# Varying a nanobody against a cellobiose-specific IIA protein

The target is the PTS system cellobiose-specific IIA component from Erysipelotrichaceae.

Target sequence: MNEVDLTQKIEQRLLMIVAHAGDANAKVFDAIDEYESGDTERAYAILDEAQKELLIAHRSQYELMNEEAQGEEIVPSILMIHAMDICMNAANSIQYTKRLIALLETKK

Starting nanobody, numbered sequentially along the chain: EVQLVESGGGLVQPGRSLTLSCAASGFLFSSYVNGWYRQAPGKQRELVAALLKRVIWYADSVKGRFTISRDNAKNSIYLQMNSLRPEDTALYYCAALDLDTGYEYWGQGTQVTVSS

Predicted structure:
Amino acid sequence: MNEVDLTQKIEQRLLMIVAHAGDANAKVFDAIDEYESGDTERAYAILDEAQKELLIAHRSQYELMNEEAQGEEIVPSILMIHAMDICMNAANSIQYTKRLIALLETKK
Amino acid sequence: EVQLVESGGGLVQPGRSLTLSCAASGFLFSSYVNGWYRQAPGKQRELVAALLKRVIWYADSVKGRFTISRDNAKNSIYLQMNSLRPEDTALYYCAALDLDTGYEYWGQGTQVTVSS
Repeated sequence: MNEVDLTQKIEQRLLMIVAHAGDANAKVFDAIDEYESGDTERAYAILDEAQKELLIAHRSQYELMNEEAQGEEIVPSILMIHAMDICMNAANSIQYTKRLIALLETKK
Repeated sequence: EVQLVESGGGLVQPGRSLTLSCAASGFLFSSYVNGWYRQAPGKQRELVAALLKRVIWYADSVKGRFTISRDNAKNSIYLQMNSLRPEDTALYYCAALDLDTGYEYWGQGTQVTVSS
């Protein structure tokens, strides 16, 4: 595989990671909407779906980091930085929202 | 105000083609990750195609049949769907992800139904 082909495959993988992580974060907002409408069970179900989608992105991200640690040369890119940022944002959003919903439930 | 409006859905027979359009206002598609998603009844929303700059990704289930594209002058993205199958029946959404904030904007969806 030549250098151009490898770069294109990495970028396609990063795009897929970013899109899945973005959708996982969007699901968190959907869960908040369901909670506000009174459907706490659906809110948690959507958060679980978001977590499962983020796992797809995390697995691909971990594979890239493992390849770098094994001496494969992966050139840093703006898209790679965004993939890491978007995954971290989604993970934090899911965890924070679960805790916030639990807190609000104890105050009912 | 950010708005995404899909159009072009409808009822089509298997084997036919359909083009979905999504027009944006309040932001430029060229600066965002562009995506088409679909949700069939009783199923989870799934990513169908994604575009950022010149990088394109397709789900395996549509690879070779669907094409995502962008027209910067019209600030619109498109999904050309060829060789449609009944399993492509779904509500199709366009989406734009802001890489700087992680926030994603969504359209309302356009229905595609593939049936005899």

All structures and outcomes here are computed predictions, unconfirmed by experiment.

## 1. Glu104 to Ser

The binder's Glu104, in CDR3, hydrogen-bonds to the backbone of target Asp23, despite their like charges. With serine here, is predicted binding stronger or weaker?

Apparently neither, so the parent sequence stays. Serine only grazes target Gly22 and Ala26. Losing the hydrogen bond may offset relief from repulsion.

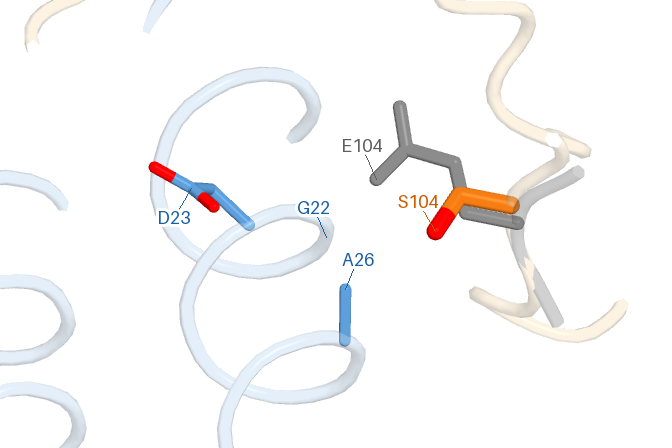
Glu104 (gray) to Ser (orange), with target Gly22, Asp23 and Ala26 in blue. Throughout, dashed lines are the polar contacts of just the one model drawn; some don't hold up in repeat predictions, and the text doesn't count them.

## 2. Ala50 to Arg

Ala50, in CDR2, rests against target Leu15. Is arginine predicted to improve on the parent sequence?

No, it is a large step backward, with no reliable binding pose. A long, charged side chain probably cannot fit this hydrophobic contact.

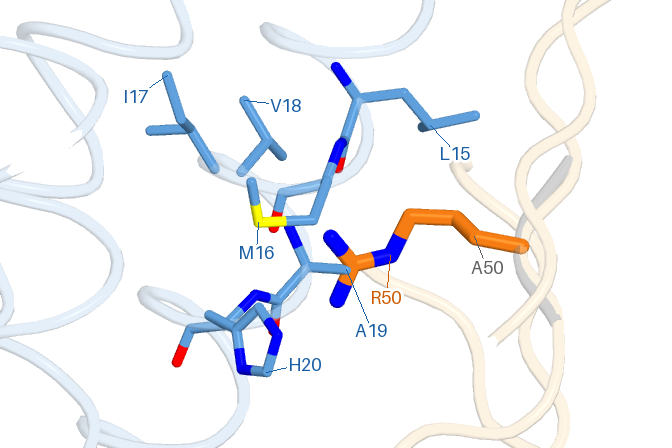
Ala50 to Arg, overlaid on the parent pose, with target Leu15 through His20.

## 3. Ile56 to Gln

Ile56, in CDR2, hydrogen-bonds through its backbone to target Gln12. Can the glutamine mutant out-bind the parent sequence?

No, it is predicted to fall far short, and its placement is uncertain. A backbone contact alone does not explain this sensitivity.

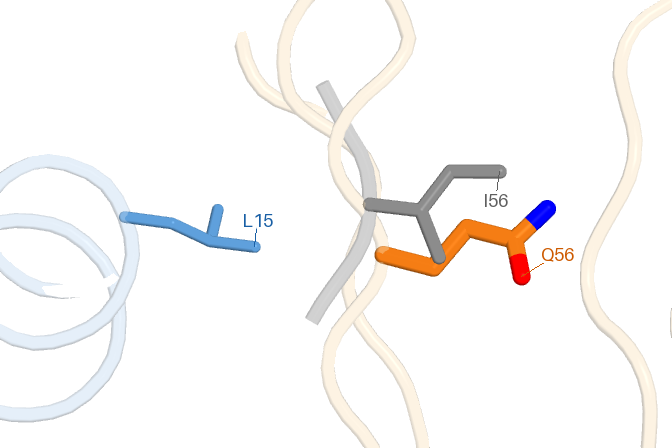
Ile56 to Gln, with target Leu15.

## 4. Leu97 to Met

Leu97, in CDR3, sits against target Val18 and Gly22. Does methionine damage binding?

It does: predicted binding suffers badly, and no clear pose emerges. Both side chains are hydrophobic, so leucine's branched shape may be what matters.

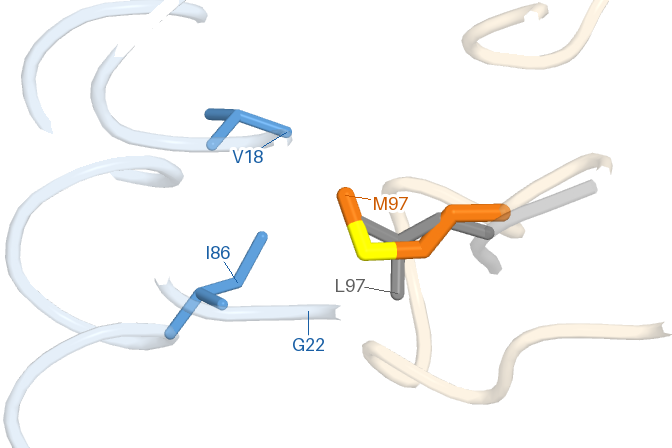
Leu97 to Met, with target Val18, Gly22 and Ile86.

## 5. Gly102 to Leu

Gly102, in CDR3, makes a backbone hydrogen bond to target Asn25. Would leucine harm the interface?

Yes, binding is expected to suffer, and the pose becomes doubtful. Leucine may be a poor match for the nearby polar groups.

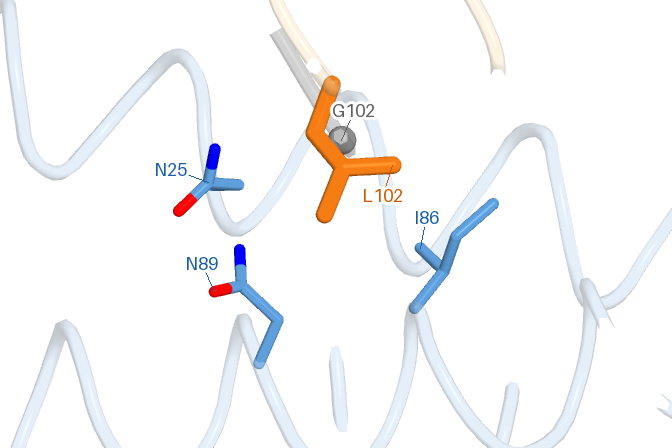
Gly102 to Leu, with target Asn25, Ile86 and Asn89.

## 6. Leu99 to His

Leu99, in CDR3, meets target His82 through packing and a backbone hydrogen bond. Is histidine a help or a hindrance?

Neither, the prediction suggests, and leucine stays. Histidine touches target Val18 and Leu79, while binder Asp100 takes up contact with His82. The rearranged contacts may roughly balance out.

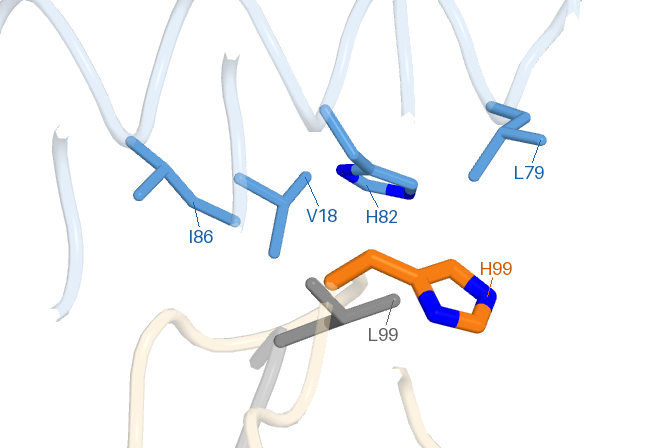
Leu99 to His, with target Val18, Leu79, His82 and Ile86.

## 7. Leu52 to Ile, Leu97 to Val and Gly102 to Lys

Binder Leu52 brushes target Leu15 and Leu79, Leu97 covers target Val18 and Gly22, and Gly102 bonds to target Asn25. After all three substitutions, is binding tighter or weaker?

Far weaker in the prediction, with no trustworthy pose. Valine may be too short at 97, but no single substitution can be blamed.

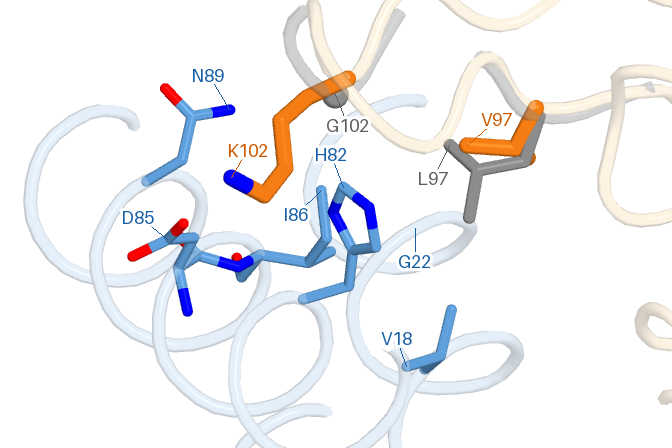
Gly102 to Lys and Leu97 to Val, overlaid on the parent pose, with target residues including Val18, Gly22 and Asp85.

## 8. Val55 to Ile

Val55, in CDR2, lies against target Glu11, Gln12 and Leu15. Is isoleucine a predicted improvement?

Yes, and this mutant becomes the parent sequence. Isoleucine touches the same residues, so its extra carbon probably fills the space along this helix more snugly.

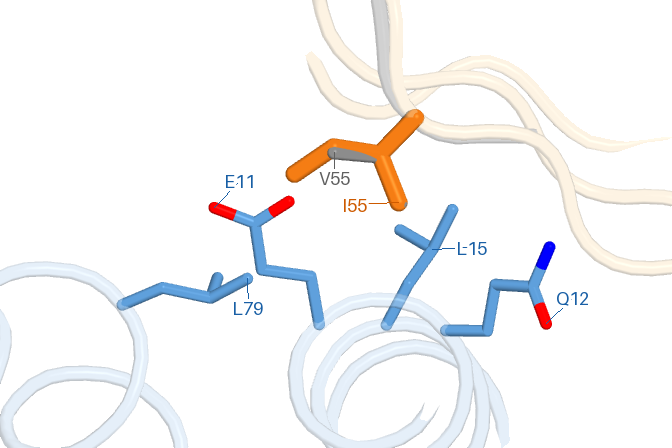
Val55 to Ile, with target Glu11, Gln12, Leu15 and Leu79.

## 9. Ile56 to Thr, Tyr103 to His and Glu104 to Arg

In the starting complex, binder Ile56, Tyr103 and Glu104 contact target Gln12, Phe29 and Asp23, respectively. Can this triple mutant beat the parent sequence?

No, its predicted binding falls far short. Without a dependable pose, contacts cannot explain the loss or show which substitution causes it.

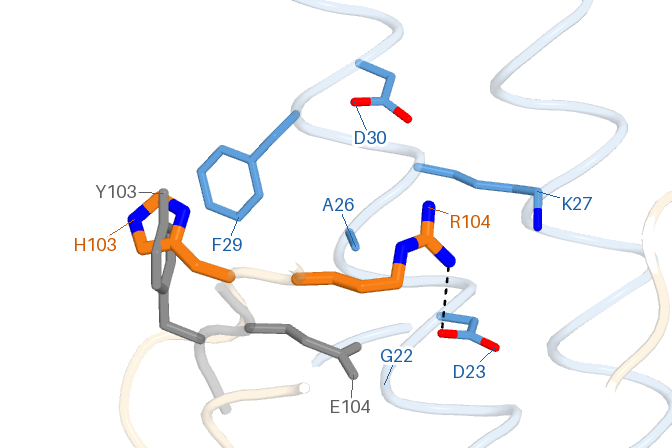
Glu104 to Arg and Tyr103 to His, with target residues including Asp23, Phe29 and Asp30.

## 10. Leu99 to Phe

Binder Leu99 leans on target His82. Does phenylalanine hurt binding?

It does, severely, according to a prediction that leaves the pose unresolved. Histidine is tolerated here, so the trouble may be phenylalanine's larger, nonpolar ring.

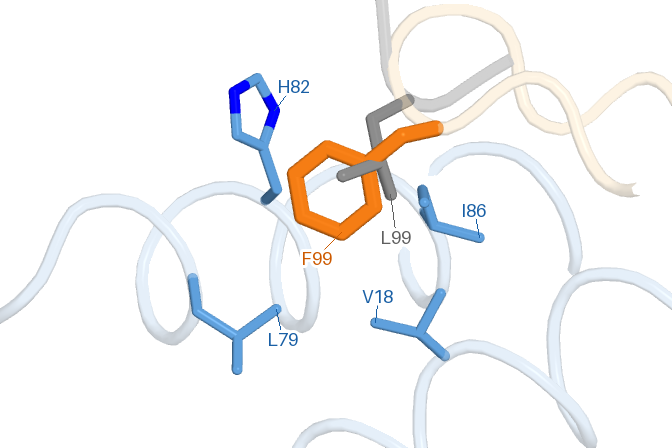
Leu99 to Phe, with target Val18, Leu79, His82 and Ile86.

## 11. Leu52 to Met

Leu52, in CDR2, now packs against target Leu15. Would methionine damage the interface?

Yes, predicted binding drops sharply, and the nanobody cannot be placed reliably. A flexible, unbranched chain may support this contact or the loop less well.

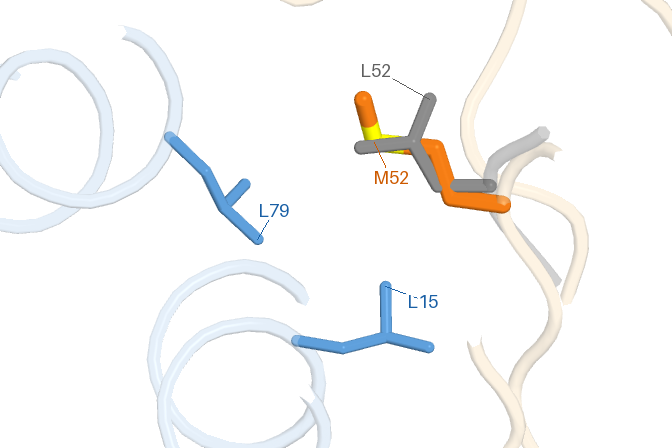
Leu52 to Met, with target Leu15 and Leu79.

## 12. Gly102 to His

Binder Gly102 offers only its backbone hydrogen bond to target Asn25. Does histidine help, hinder or do neither?

It is predicted to help, and joins the parent sequence. Histidine keeps that bond, packs against target Asp85, Ile86 and Asn89, and hydrogen-bonds to Asn89. Binder Leu97 also reaches Ile86. A polar ring seems to suit this partly polar patch better than leucine does.

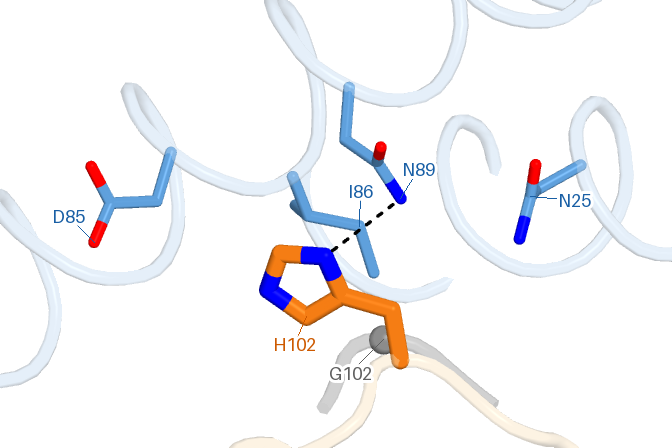
Gly102 to His, with target Asn25, Asp85, Ile86 and Asn89.

## 13. His102 to Tyr

Binder His102 contacts target Asn25, Asp85, Ile86 and Asn89. With tyrosine, does the nanobody hold on more or less tightly?

Predicted binding looks unchanged, so histidine stays. Tyrosine preserves the packing and backbone bond, but its side chain bonds to target His82 instead of Asn89. Binder Leu99 loses its own bond to His82. Either polar ring appears to serve.

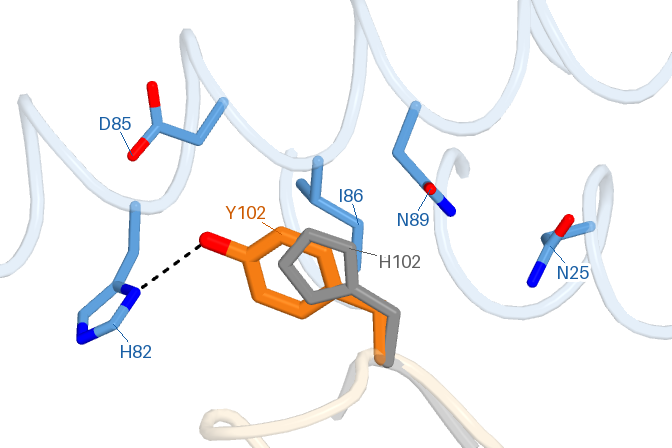
His102 to Tyr, with target Asn25, His82, Asp85, Ile86 and Asn89.

## 14. Leu97 to Arg

Binder Leu97 nestles among target Val18, Gly22 and Ile86. Is arginine expected to be an improvement?

No, it is a major setback. Of those contacts, arginine keeps only Gly22, and binder His102 loses its hydrogen bond to target Asn89. Charge is probably costly in this nonpolar spot.

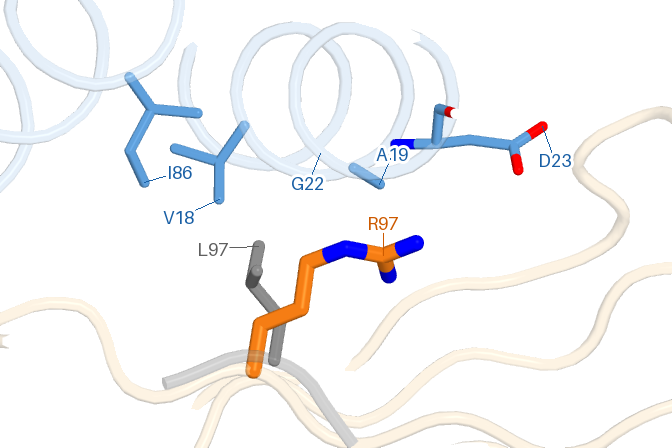
Leu97 to Arg, with target residues including Val18, Gly22 and Ile86.

## 15. Arg54 to Ser

Arg54, in CDR2, forms a salt bridge with target Glu11. Can the serine mutant outdo the parent sequence?

No, the prediction is a tie, and the parent sequence stands. Serine makes no consistent target contact, suggesting that the salt bridge contributes little.

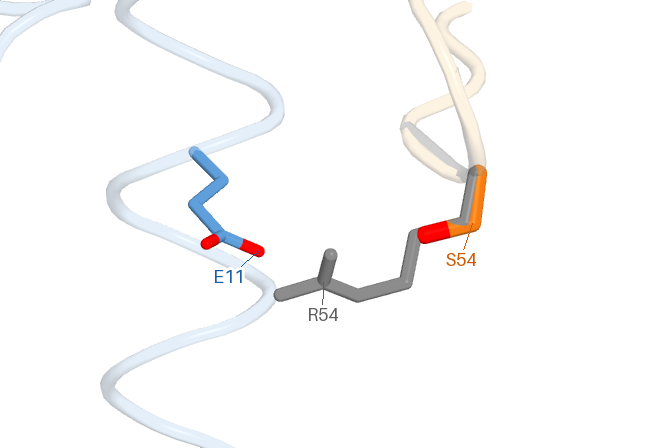
Arg54 to Ser, with target Glu11.

## 16. Ile55 to Phe, Leu97 to Phe and Leu99 to Gln

Binder Ile55 lies by target Leu15, Leu97 touches target Val18, Gly22 and Ile86, and Leu99 meets target Val18 and His82. Does replacing all three impair binding?

It does: the predicted loss is large, and no convincing pose remains. Two bulky rings may crowd the interface, though the individual effects cannot be separated.

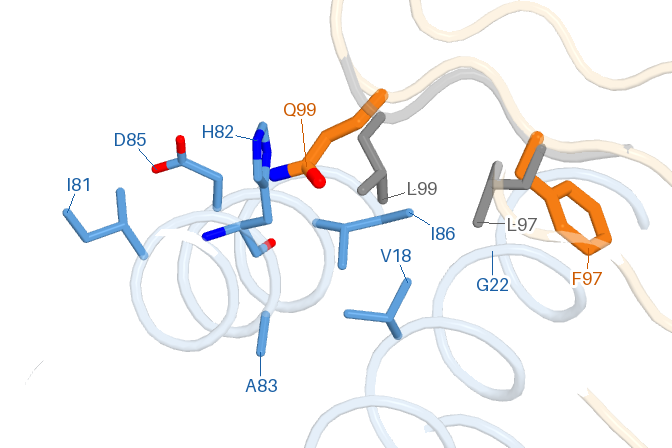
Leu99 to Gln and Leu97 to Phe, overlaid on the parent pose, with target residues including Val18, Gly22, His82 and Ile86.

## 17. Val33 to Ile, Ile56 to Met and Glu104 to His

Binder Val33, in CDR1, touches target Leu15, Ile56 skims target Gln12 and Leu15, and Glu104 sits near target Asp23. Would these substitutions weaken the interface?

Yes, binding is predicted to suffer. Ile33 adds contact with target Val18, Met56 remains peripheral, and His104 packs against target Gly22 and Ala26, bonding to the Gly22 backbone. These added contacts leave the decline unexplained.

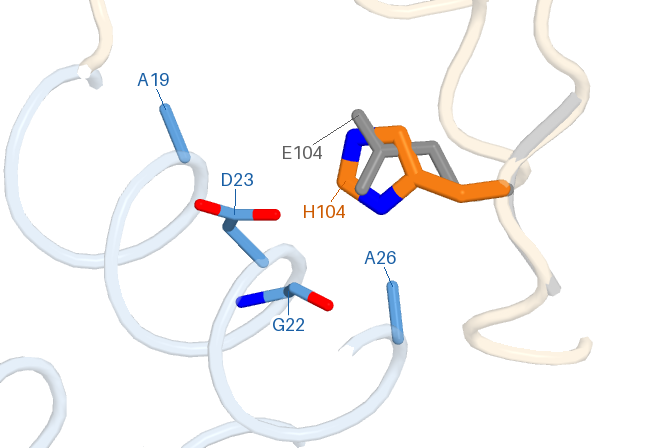
Glu104 to His, with target Ala19, Gly22, Asp23 and Ala26.

## 18. Leu51 to Ile, Arg54 to Lys and Trp57 to Gly

In CDR2, Leu51 grazes target Leu15, Arg54 pairs with target Glu11, and Trp57 rests on target Gln12 and Met16. Is this combination a help or a hindrance?

A predicted help, and all three substitutions are kept. Ile51 still grazes target Leu15, Lys54 has no steady partner, and Gly57 only brushes target Leu15 and Met16. Binder Leu52 also loses contact with target Leu79. The contacts do not explain the gain. Perhaps the loop settles more comfortably, but no one substitution can take credit.

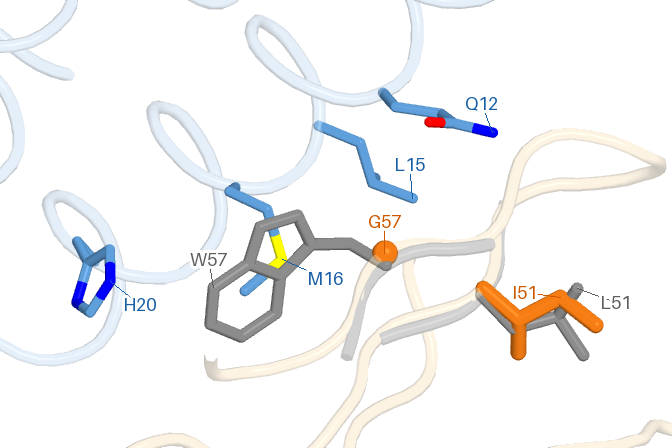
Trp57 to Gly and Leu51 to Ile, with target Gln12, Leu15, Met16 and His20.

## What the predictions favor

The best design is mutant 18, predicted to bind far better than the start: EVQLVESGGGLVQPGRSLTLSCAASGFLFSSYVNGWYRQAPGKQRELVAAILKKIIGYADSVKGRFTISRDNAKNSIYLQMNSLRPEDTALYYCAALDLDTHYEYWGQGTQVTVSS

It differs from the start at Ile51, Lys54, Ile55, Gly57 and His102, and its interface is modelled with confidence.

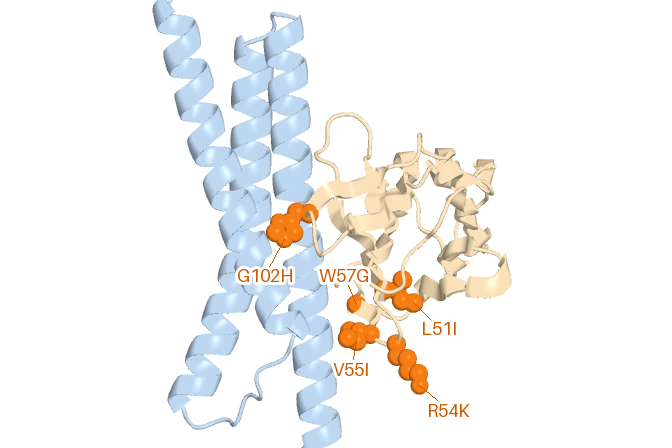
The final complex, with the target pale blue, the binder pale orange and side chains that differ from the start as orange spheres.

The predictions favor closely fitted hydrophobic side chains against this target's helices. Binder Val33, Ala50, Leu52 and Ile55 gather around target Leu15, with isoleucine preferred to valine at 55. Binder Leu97 fits against target Val18, Gly22 and Ile86, and every mutant replacing it fares far worse. Position 99 accepts leucine or histidine, while 102 favors a hydrogen-bonding ring, histidine or tyrosine, beside target Asp85, Ile86 and Asn89.

The framework contributes contacts too, although no mutant tests them. Binder Arg45 forms salt bridges with target Asp23 and Asp30, Tyr37 and Gln44 supply hydrogen bonds, and Leu47 and Trp106 add packing.

The predictions argue against arginine at binder positions 50 or 97, methionine at 52 or 97, glutamine at 56, phenylalanine at 99 and leucine at 102. The salt bridge from 54 appears dispensable, and side-chain fit seems to matter more than simply adding contacts.